Researcher: The target is a DUF5105 domain-containing protein from the Bacillus cereus group.

Target sequence: MSGEDGKQFTQNIHQEFKKDAMSSTHNGISDQEFESYYKKLKSVLQEKVTFTVKSVGSSPEEDKVEVELKVKPLLLSELQPKLNKKNEKLLKENPGIEQPKLFSQSFSYFISILPEAKVSDKEKVIKVEMERYGKEQWRFSKGKVTDSEDVMEIMGEFLKQ

Starting minibinder sequence: MSRLFRRKFRKFMRDFDESFDEKLERKGKKFTIKAIQKKLNLKFYAIVIFVIIYILFPNIDELFSEEELDRMFERMFEVMLEDFEFLDEED

This is the structural model for those sequences.
């Protein structure tokens, strides 16, 4: 894919972010830094985020089936007191800190405490379509997985917790 | 993470920063510690949520057209800004 490129692209983006003192997006995260954070986040989230699959309804063609994904949300709001305290400390101890550096240090702390977040007992349900990919292989169907309302329902629940 | 998804996510974070700052300016609360805390918290939550989505839908580029990804990020944007007032109570 574009293996050449993540490193060079990331370096160019990082330079742009240093030039924009008022915008944290250009100065905050390079692609390389995000990939490193992504690996850490994936590891923690795969341990904490669980889901089950329940088949609901059947296609007469057996090449497609509707399933329910039951997901227990991660209670991110419980981390806010620690995050707010850490960020206040960073700002008081480092007056004039640049936004990208503040974001980077803050995010590193967030990742370190993410394992402390609890998982909700209240399941949320997403309905997705799956299609046969091989004799005993299934994958999410194109089109049904792209129903933005179902995906956004999950996103909204994580934010409101 | 795919290159298209990363590009859309980065644009999303930039657009969020701009809209968040605009809302604070309209309320006369520009660049306070509380505003910075809220902005950081919302950005962290967005990152976690999109990583969770990517875990749930590992071939997202094949499942979502570029237009559908744009709609997904737009809805996330709306949800985050709607929760803006919910987070005021911690201030």
């Amino acid at each position: 894919m574009s293996g050449e490129d993540g490193k060079q692209f990331t370096q160019n983006i990082h330079q742009e972010f240093k030039k924009d003192a008022m915008s944290s997006t250009h100065n905050g995260i390079s692609d390389q830094e995000f990939e490193s954070y992504y690996k850490k986040l994936k590891s923690v989230l795969q341990e904490k985020v669980t889901f089950t699959v329940k088949s609901v309804g059947s296609s007469p063609e057996e090449d497609k089936v509707e399933v329910e994904l039951k997901v227990k949300p991660l209670l991110l709001s419980e981390l806010q007191p620690k995050l707010n305290k850490k960020n206040e400390k960073l700002l008081k101890e480092n007056p004039g800190i640049e936004q990208p550096k503040l974001f980077s240090q803050s995010f590193s702390y967030f990742i370190s405490i993410l394992p402390e977040a609890k998982v909700s007992d209240k399941e949320k349900v997403i309905k997705v379509e799956m299609e046969r990919y091989g004799k005993e292989q299934w994958r999410f169907s194109k089109g049904k997985v792209t129903d933005s309302e179902d995906v956004m329902e999950i996103m909204g629940e994580f934010l409101k917790q | 993470m795919s290159r298209l998804f990363r590009r859309k996510f980065r644009k999303f974070m930039r657009d969020f920063d701009e809209s968040f700052d605009e809302k604070l300016e309209r309320k006369g609360k520009k660049f306070t510690i509380k505003a910075i805390q809220k902005k950081l918290n919302l950005k962290f939550y967005a990152i976690v949520i999109f990583v969770i989505i990517y875990i749930l839908f590992p071939n997202i580029d094949e499942l979502f057209s570029e237009e559908e990804l744009d709609r997904m990020f737009e809805r996330m944007f709306e949800v985050m800004l709607e929760d803006f007032e919910f987070l005021d109570e911690e201030d």

Modeller: All structures and binding outcomes here are computed, not measured.

Researcher: Does mutating the binder's leucine 56 to isoleucine give a better predicted binder than the starting design?

Modeller: Yes, and this variant becomes the running best. Leu56, on the binder's second helix, rests against target Phe51. Isoleucine keeps that contact and adds target Val71, so its branching may suit this hydrophobic patch. Elsewhere, binder Arg14 leaves target His26.

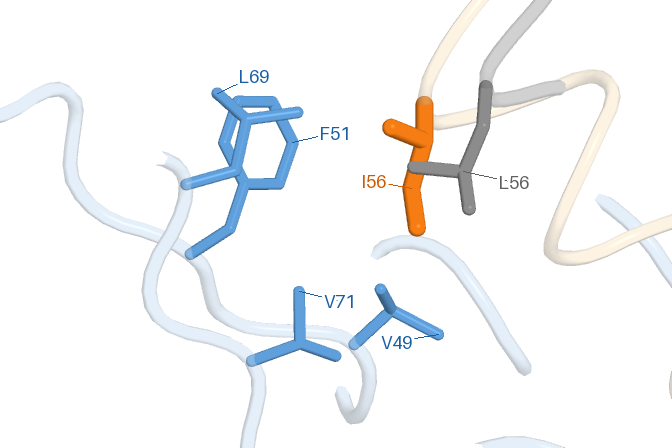
Leucine 56 to isoleucine near target Phe51 and Val71, with the old side chain gray, the new one orange and target residues blue. Dashes in these pictures mark polar contacts in a single prediction; the discussion ignores those that don't recur across predictions.

Researcher: Should asparagine 41 to glutamine go into affinity maturation?

Modeller: It is optional; predicted binding is about the same, so the running best stays. Asn41, on the second helix, hydrogen-bonds to target Asn84. The binder now docks differently, with glutamine against target Phe51, so the tie says little about that bond's value.

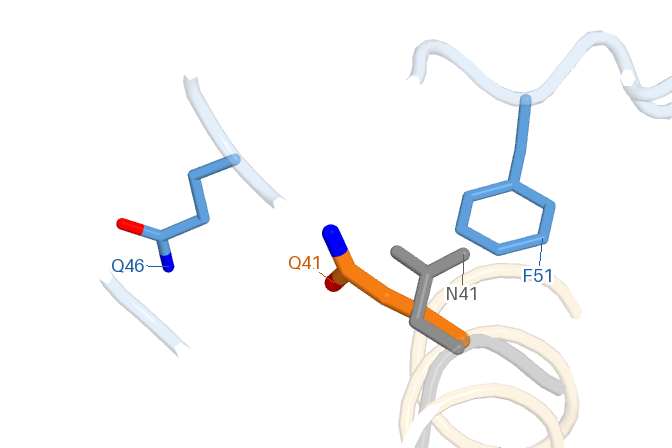
Asparagine 41 to glutamine near target Gln46 and Phe51, with the old binder overlaid on the new pose.

Researcher: How does isoleucine 47 to tyrosine alter recognition of the target?

Modeller: Predicted recognition worsens. Ile47, also on the second helix, lies against target Phe107, whereas tyrosine meets target Met152 and Gly156 in a different pose. The larger ring probably fits the original space poorly.

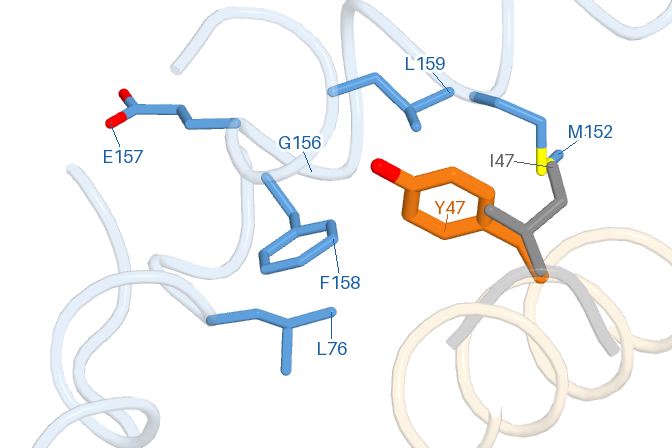
Isoleucine 47 to tyrosine near target Met152 and Gly156, with the old binder overlaid on the new pose.

Researcher: True or false: the valine 48 to lysine variant and the running best are expected to bind about equally?

Modeller: False; its predicted binding is far worse. Val48 nestles among target Leu45, Leu76 and Phe110. Lysine trades Leu45 for Leu159, the pose shifts, and binder Tyr45 loses its hydrogen bond to the Leu76 backbone. Placing a charge among these hydrophobic residues is probably costly.

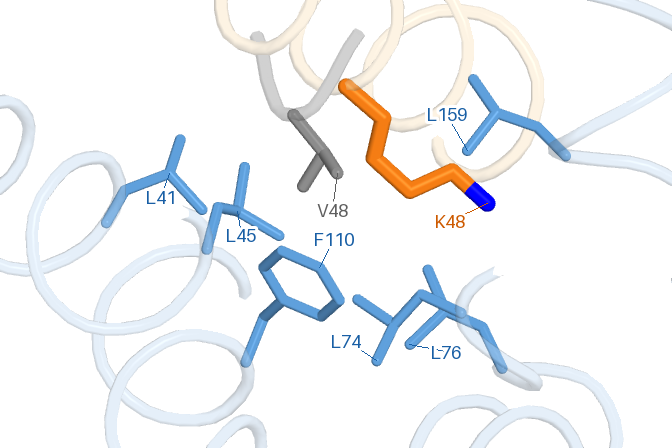
Valine 48 to lysine among target Leu45, Leu76, Phe110 and Leu159.

Researcher: If built, would the lysine 39 to isoleucine variant beat the running best?

Modeller: Probably not; it is predicted to fall short. Lys39, on the second helix, only grazes target Phe17 and Gln99, and isoleucine makes no lasting contact. The pose shifts, and binder Phe57 leaves target Leu69.

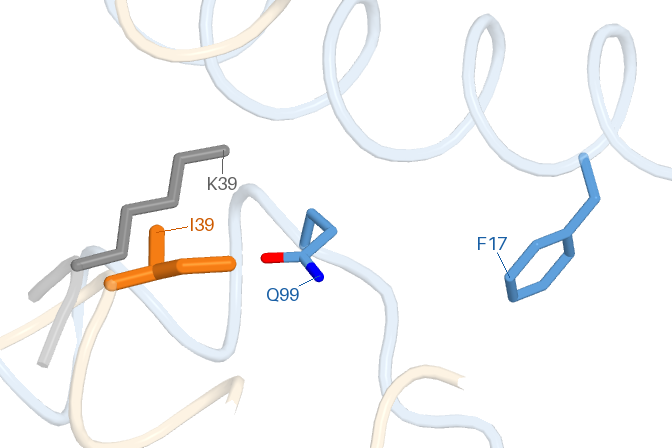
Lysine 39 to isoleucine near target Phe17 and Gln99.

Researcher: Is lysine 39 to leucine harmful or helpful?

Modeller: Very harmful, by the prediction. Leucine also finds no steady partner and the pose shifts, this time separating binder Val79 from target Leu159. Both results suggest that this peripheral position prefers a long, charged side chain, though the contacts don't explain why leucine fares so badly.

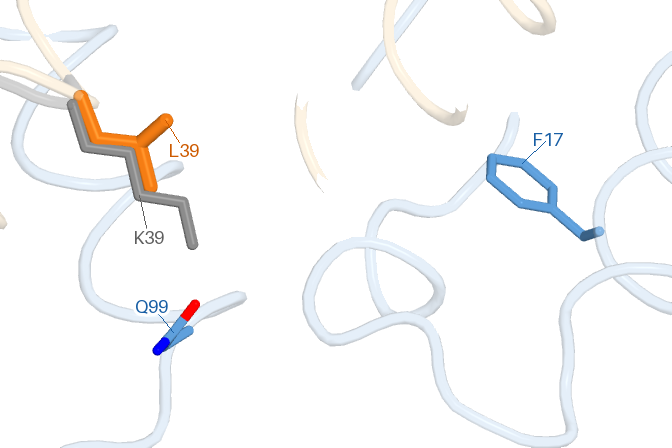
Lysine 39 to leucine near target Phe17 and Gln99.

Researcher: Does glutamate 25 to histidine make a better binder?

Modeller: No, it is predicted to be on par, and is not kept. Glu25, on the first helix, just brushes target His14, and histidine has no consistent contact. Binder Pro58 gains target Phe140 while binder Phe57 loses target Leu69, changes that may cancel.

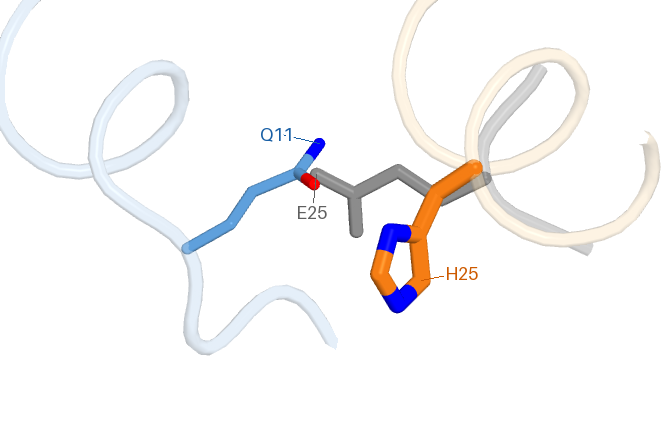
Glutamate 25 to histidine near target Gln11, with the old binder overlaid on the new pose.

Researcher: Should asparagine 41 to leucine be taken forward?

Modeller: No; it sharply undermines predicted binding. Leucine cannot hydrogen-bond to target Asn84 and leans on target Gln80 instead. The pose shifts, pulling binder Ile33 off target Glu88 and Leu91. Since glutamine ties, polarity may matter here, although that variant docks differently.

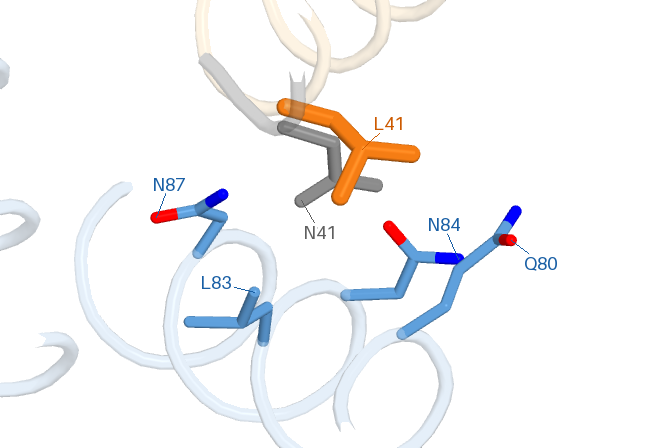
Asparagine 41 to leucine near target Gln80 and Asn84.

Researcher: What does phenylalanine 31 to proline do to recognition?

Modeller: It becomes far worse in the prediction. Phe31, in the loop before the second helix, lies against target Ile13 and Phe17, and proline holds neither. Losing the aromatic surface probably hurts, and proline may also constrain the loop unfavorably.

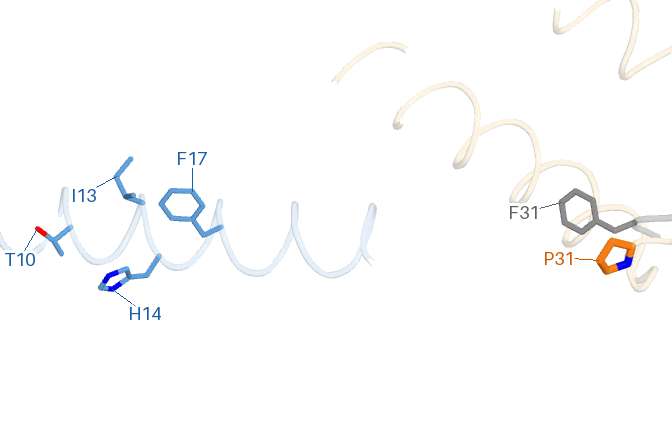
Phenylalanine 31 to proline near target Ile13 and Phe17.

Researcher: Is it true that isoleucine 36 to leucine leaves binding about equal?

Modeller: No, the variant is predicted to bind worse. Ile36, early in the second helix, touches target Leu91, while leucine turns to target Leu102. Binder Gln37 gains a hydrogen bond to target Glu88, but binder Ile33 and Ile55 each lose a partner. These side chains are isomers, so shape probably matters.

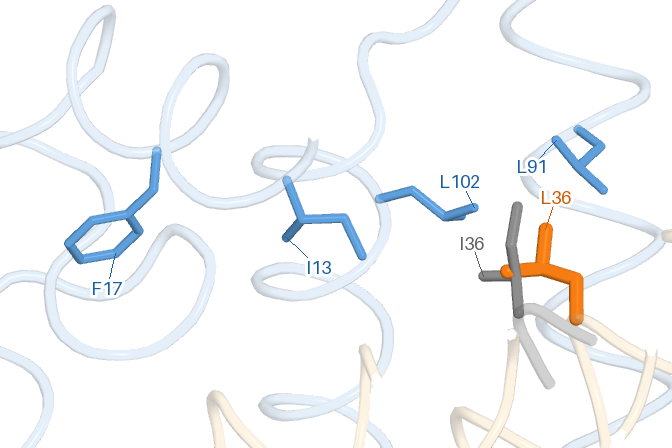
Isoleucine 36 to leucine near target Leu91 and Leu102.

Researcher: Would a phenylalanine 50 to methionine variant beat the running best?

Modeller: Probably not; they are predicted to be even, so Phe50 stays. In these structures, neither side chain at this second-helix position holds on to the target. Binder Tyr45 gains a hydrogen bond to target Gln80, without evident benefit.

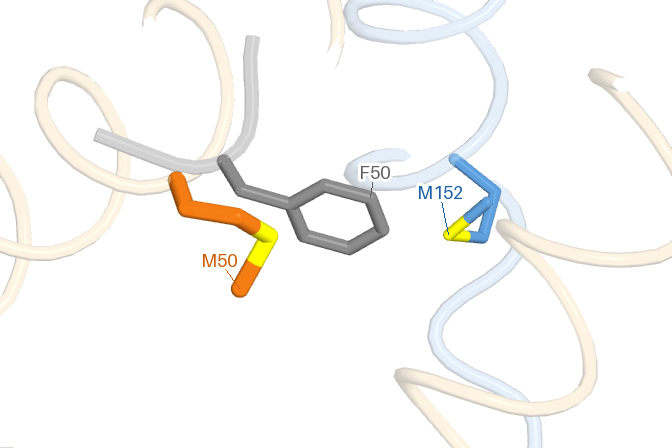
Phenylalanine 50 to methionine near target Met152.

Researcher: Does leucine 42 to tryptophan help or harm?

Modeller: It harms predicted binding. Leu42, on the second helix, has no regular target partner. Tryptophan reaches target Leu159, but binder Ile52 loses target Phe158 and binder Phe57 loses target Val151. The added bulk may disturb more packing than it supplies.

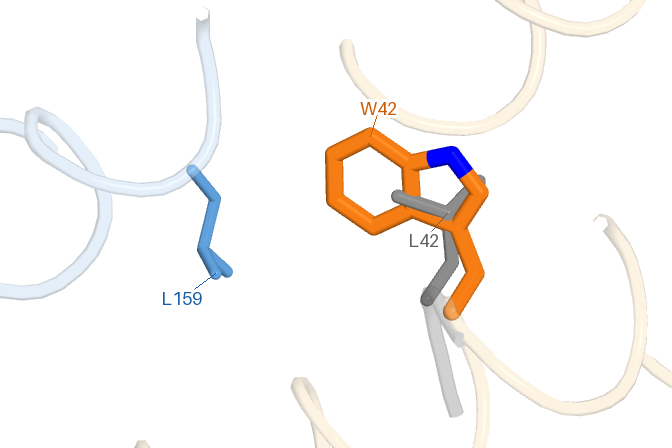
Leucine 42 to tryptophan near target Leu159.

Researcher: Is the arginine 14 to isoleucine variant a better binder?

Modeller: No, it is predicted to be level, and is set aside. Arg14, on the first helix, has no stable contact in the running best. Isoleucine picks up target Ile13, which apparently adds little.

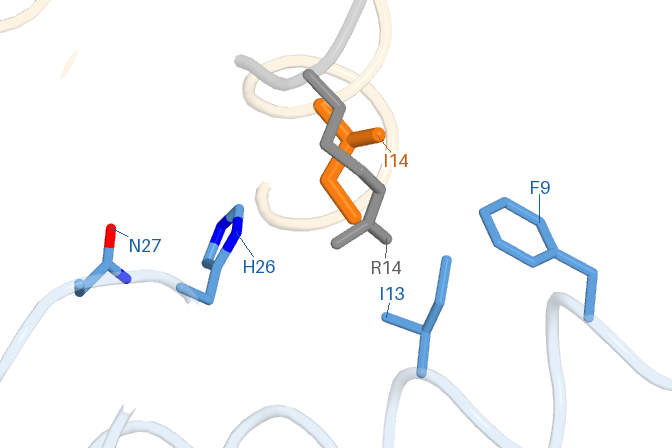
Arginine 14 to isoleucine near target Ile13 and His26.

Researcher: Does phenylalanine 57 to glutamate belong in the next round?

Modeller: No; it weakens predicted binding. Phe57, in the loop after the second helix, contacts target Leu69, Phe140 and Val151. Glutamate keeps only Phe140, adding a hydrogen bond to its backbone, and the pose shifts, rearranging other contacts. That bond seems a poor substitute for a ring on this nonpolar surface.

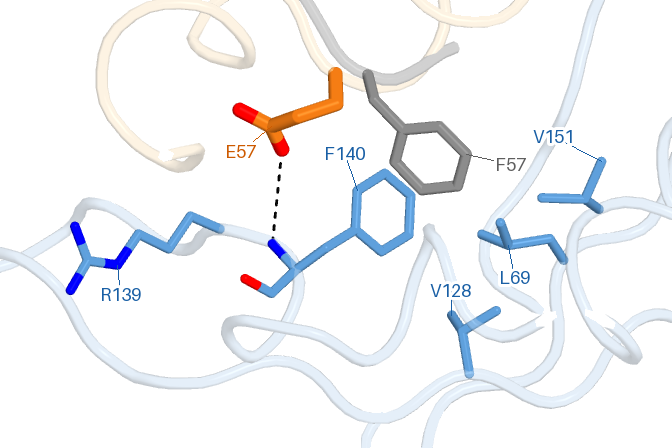
Phenylalanine 57 to glutamate near target Leu69, Phe140 and Val151.

Researcher: How does isoleucine 53 to valine affect recognition?

Modeller: Predicted recognition is essentially unchanged, and Ile53 stays. It reaches target Val151 from late in the second helix, while the shorter valine loses touch. That contact seems dispensable.

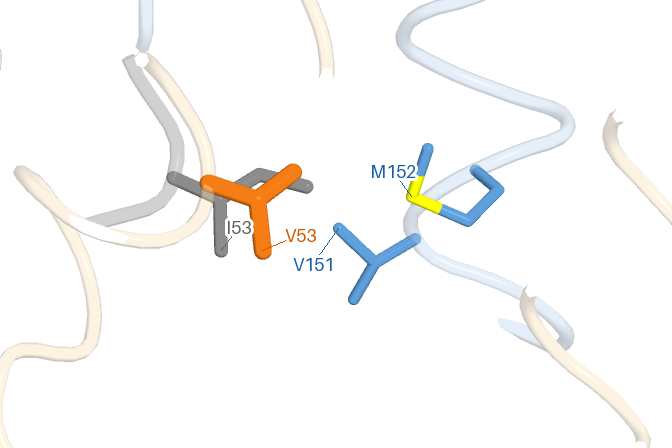
Isoleucine 53 to valine near target Val151 and Met152.

Researcher: True or false: phenylalanine 9 to leucine makes little difference?

Modeller: True; predicted binding is about equal, so the running best stands. Both side chains rest on target Phe34 from the first helix, suggesting that hydrophobic contact suffices without an aromatic ring.

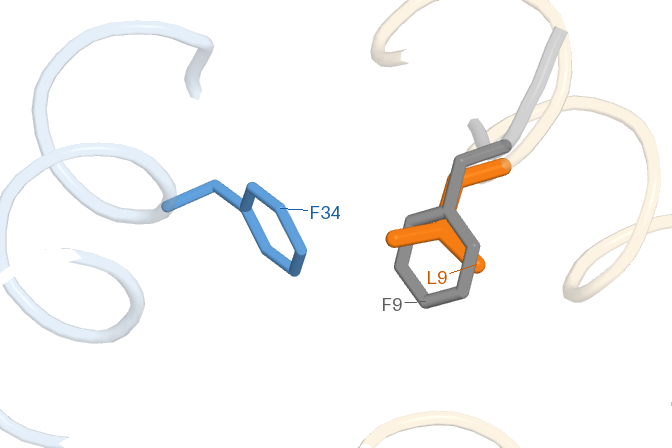
Phenylalanine 9 to leucine beside target Phe34.

Researcher: Would the glutamate 25 to arginine variant beat the running best?

Modeller: Most likely, according to the prediction, and it becomes the running best, retaining Ile56. Glutamate's faint contact with target His14 goes, and arginine has no steady partner. Binder Tyr45 gains a hydrogen bond to target Gln80, while binder Ile56 loses target Val71 and binder Val79 loses target Leu159.

That bond also appears in the methionine 50 variant, which only ties, so the contacts don't explain the gain. Histidine at 25 ties too, hinting that positive charge matters more than removing the acid.

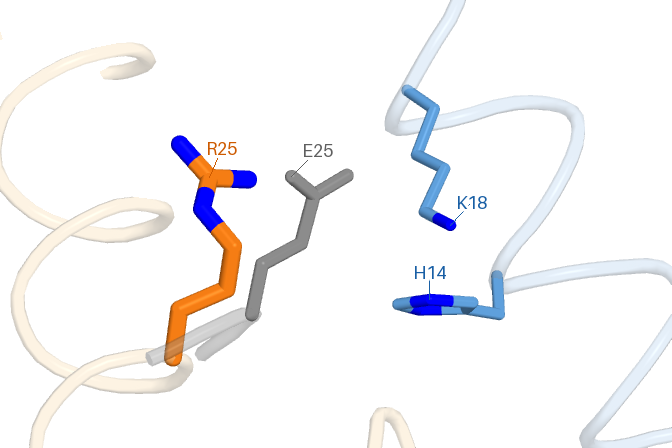
Glutamate 25 to arginine near target His14 and Lys18.

Researcher: Is glutamine 37 to phenylalanine helpful or harmful?

Modeller: Harmful to predicted binding. Gln37, on the second helix, touches target Asn84 and hydrogen-bonds to its backbone. Phenylalanine spreads across target Asn84, Asn87, Glu88 and Leu91 but cannot make that bond. The pose shifts, and binder Arg10 loses its salt bridge to target Asp31. This largely polar patch seems to favor a hydrogen-bond donor over bulk.

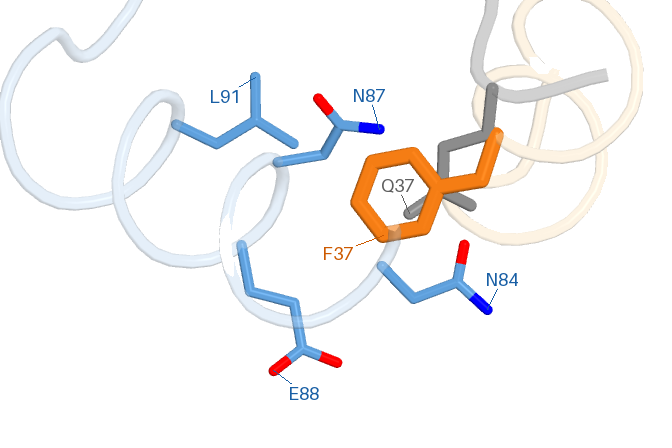
Glutamine 37 to phenylalanine near target Asn84, Asn87, Glu88 and Leu91.

Researcher: Which design is best overall?

Modeller: The one carrying leucine 56 to isoleucine and glutamate 25 to arginine. It is predicted to bind far better than the start, with a confidently modelled interface.

Final sequence: MSRLFRRKFRKFMRDFDESFDEKLRRKGKKFTIKAIQKKLNLKFYAIVIFVIIYIIFPNIDELFSEEELDRMFERMFEVMLEDFEFLDEED

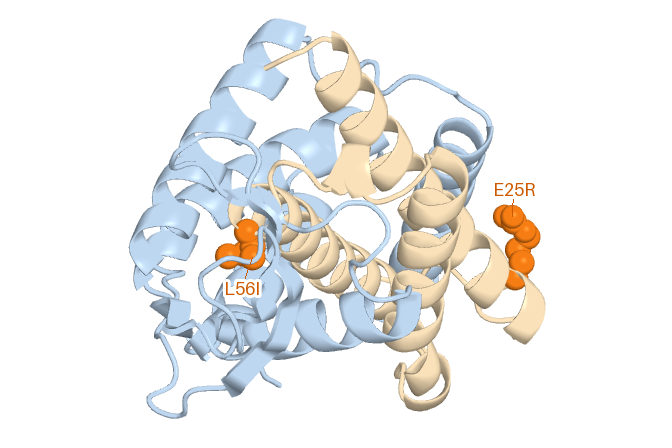
The whole final complex, with the target pale blue, the binder pale orange and the side chains that differ from the start as orange spheres.

Researcher: What does this target want from a binder?

Modeller: The predictions favor a largely hydrophobic second helix. Binder Phe44, Ile47 and Val48 together cover the target's Phe103, Phe107 and Phe110, with compact nonpolar side chains preferred at 47 and 48. Isoleucine suits 36, against target Leu91, and 56, against target Phe51. The flanking loops favor phenylalanine at 31 and 57, though Phe31's contacts are not evident in the final model.

Polar contacts complete the interface: binder Gln37 and Asn41 hydrogen-bond to target Asn84, and binder Arg6 and Arg10 form salt bridges with target Asp31. Lysine at 39 and arginine at 25 are favored despite little direct contact, while positions 9, 14, 50 and 53 tolerate the substitutions tried.

The predictions disfavor charge at 48 or 57, large rings at 42 or 47, proline at 31, and hydrophobic replacements at 37, 39 or 41.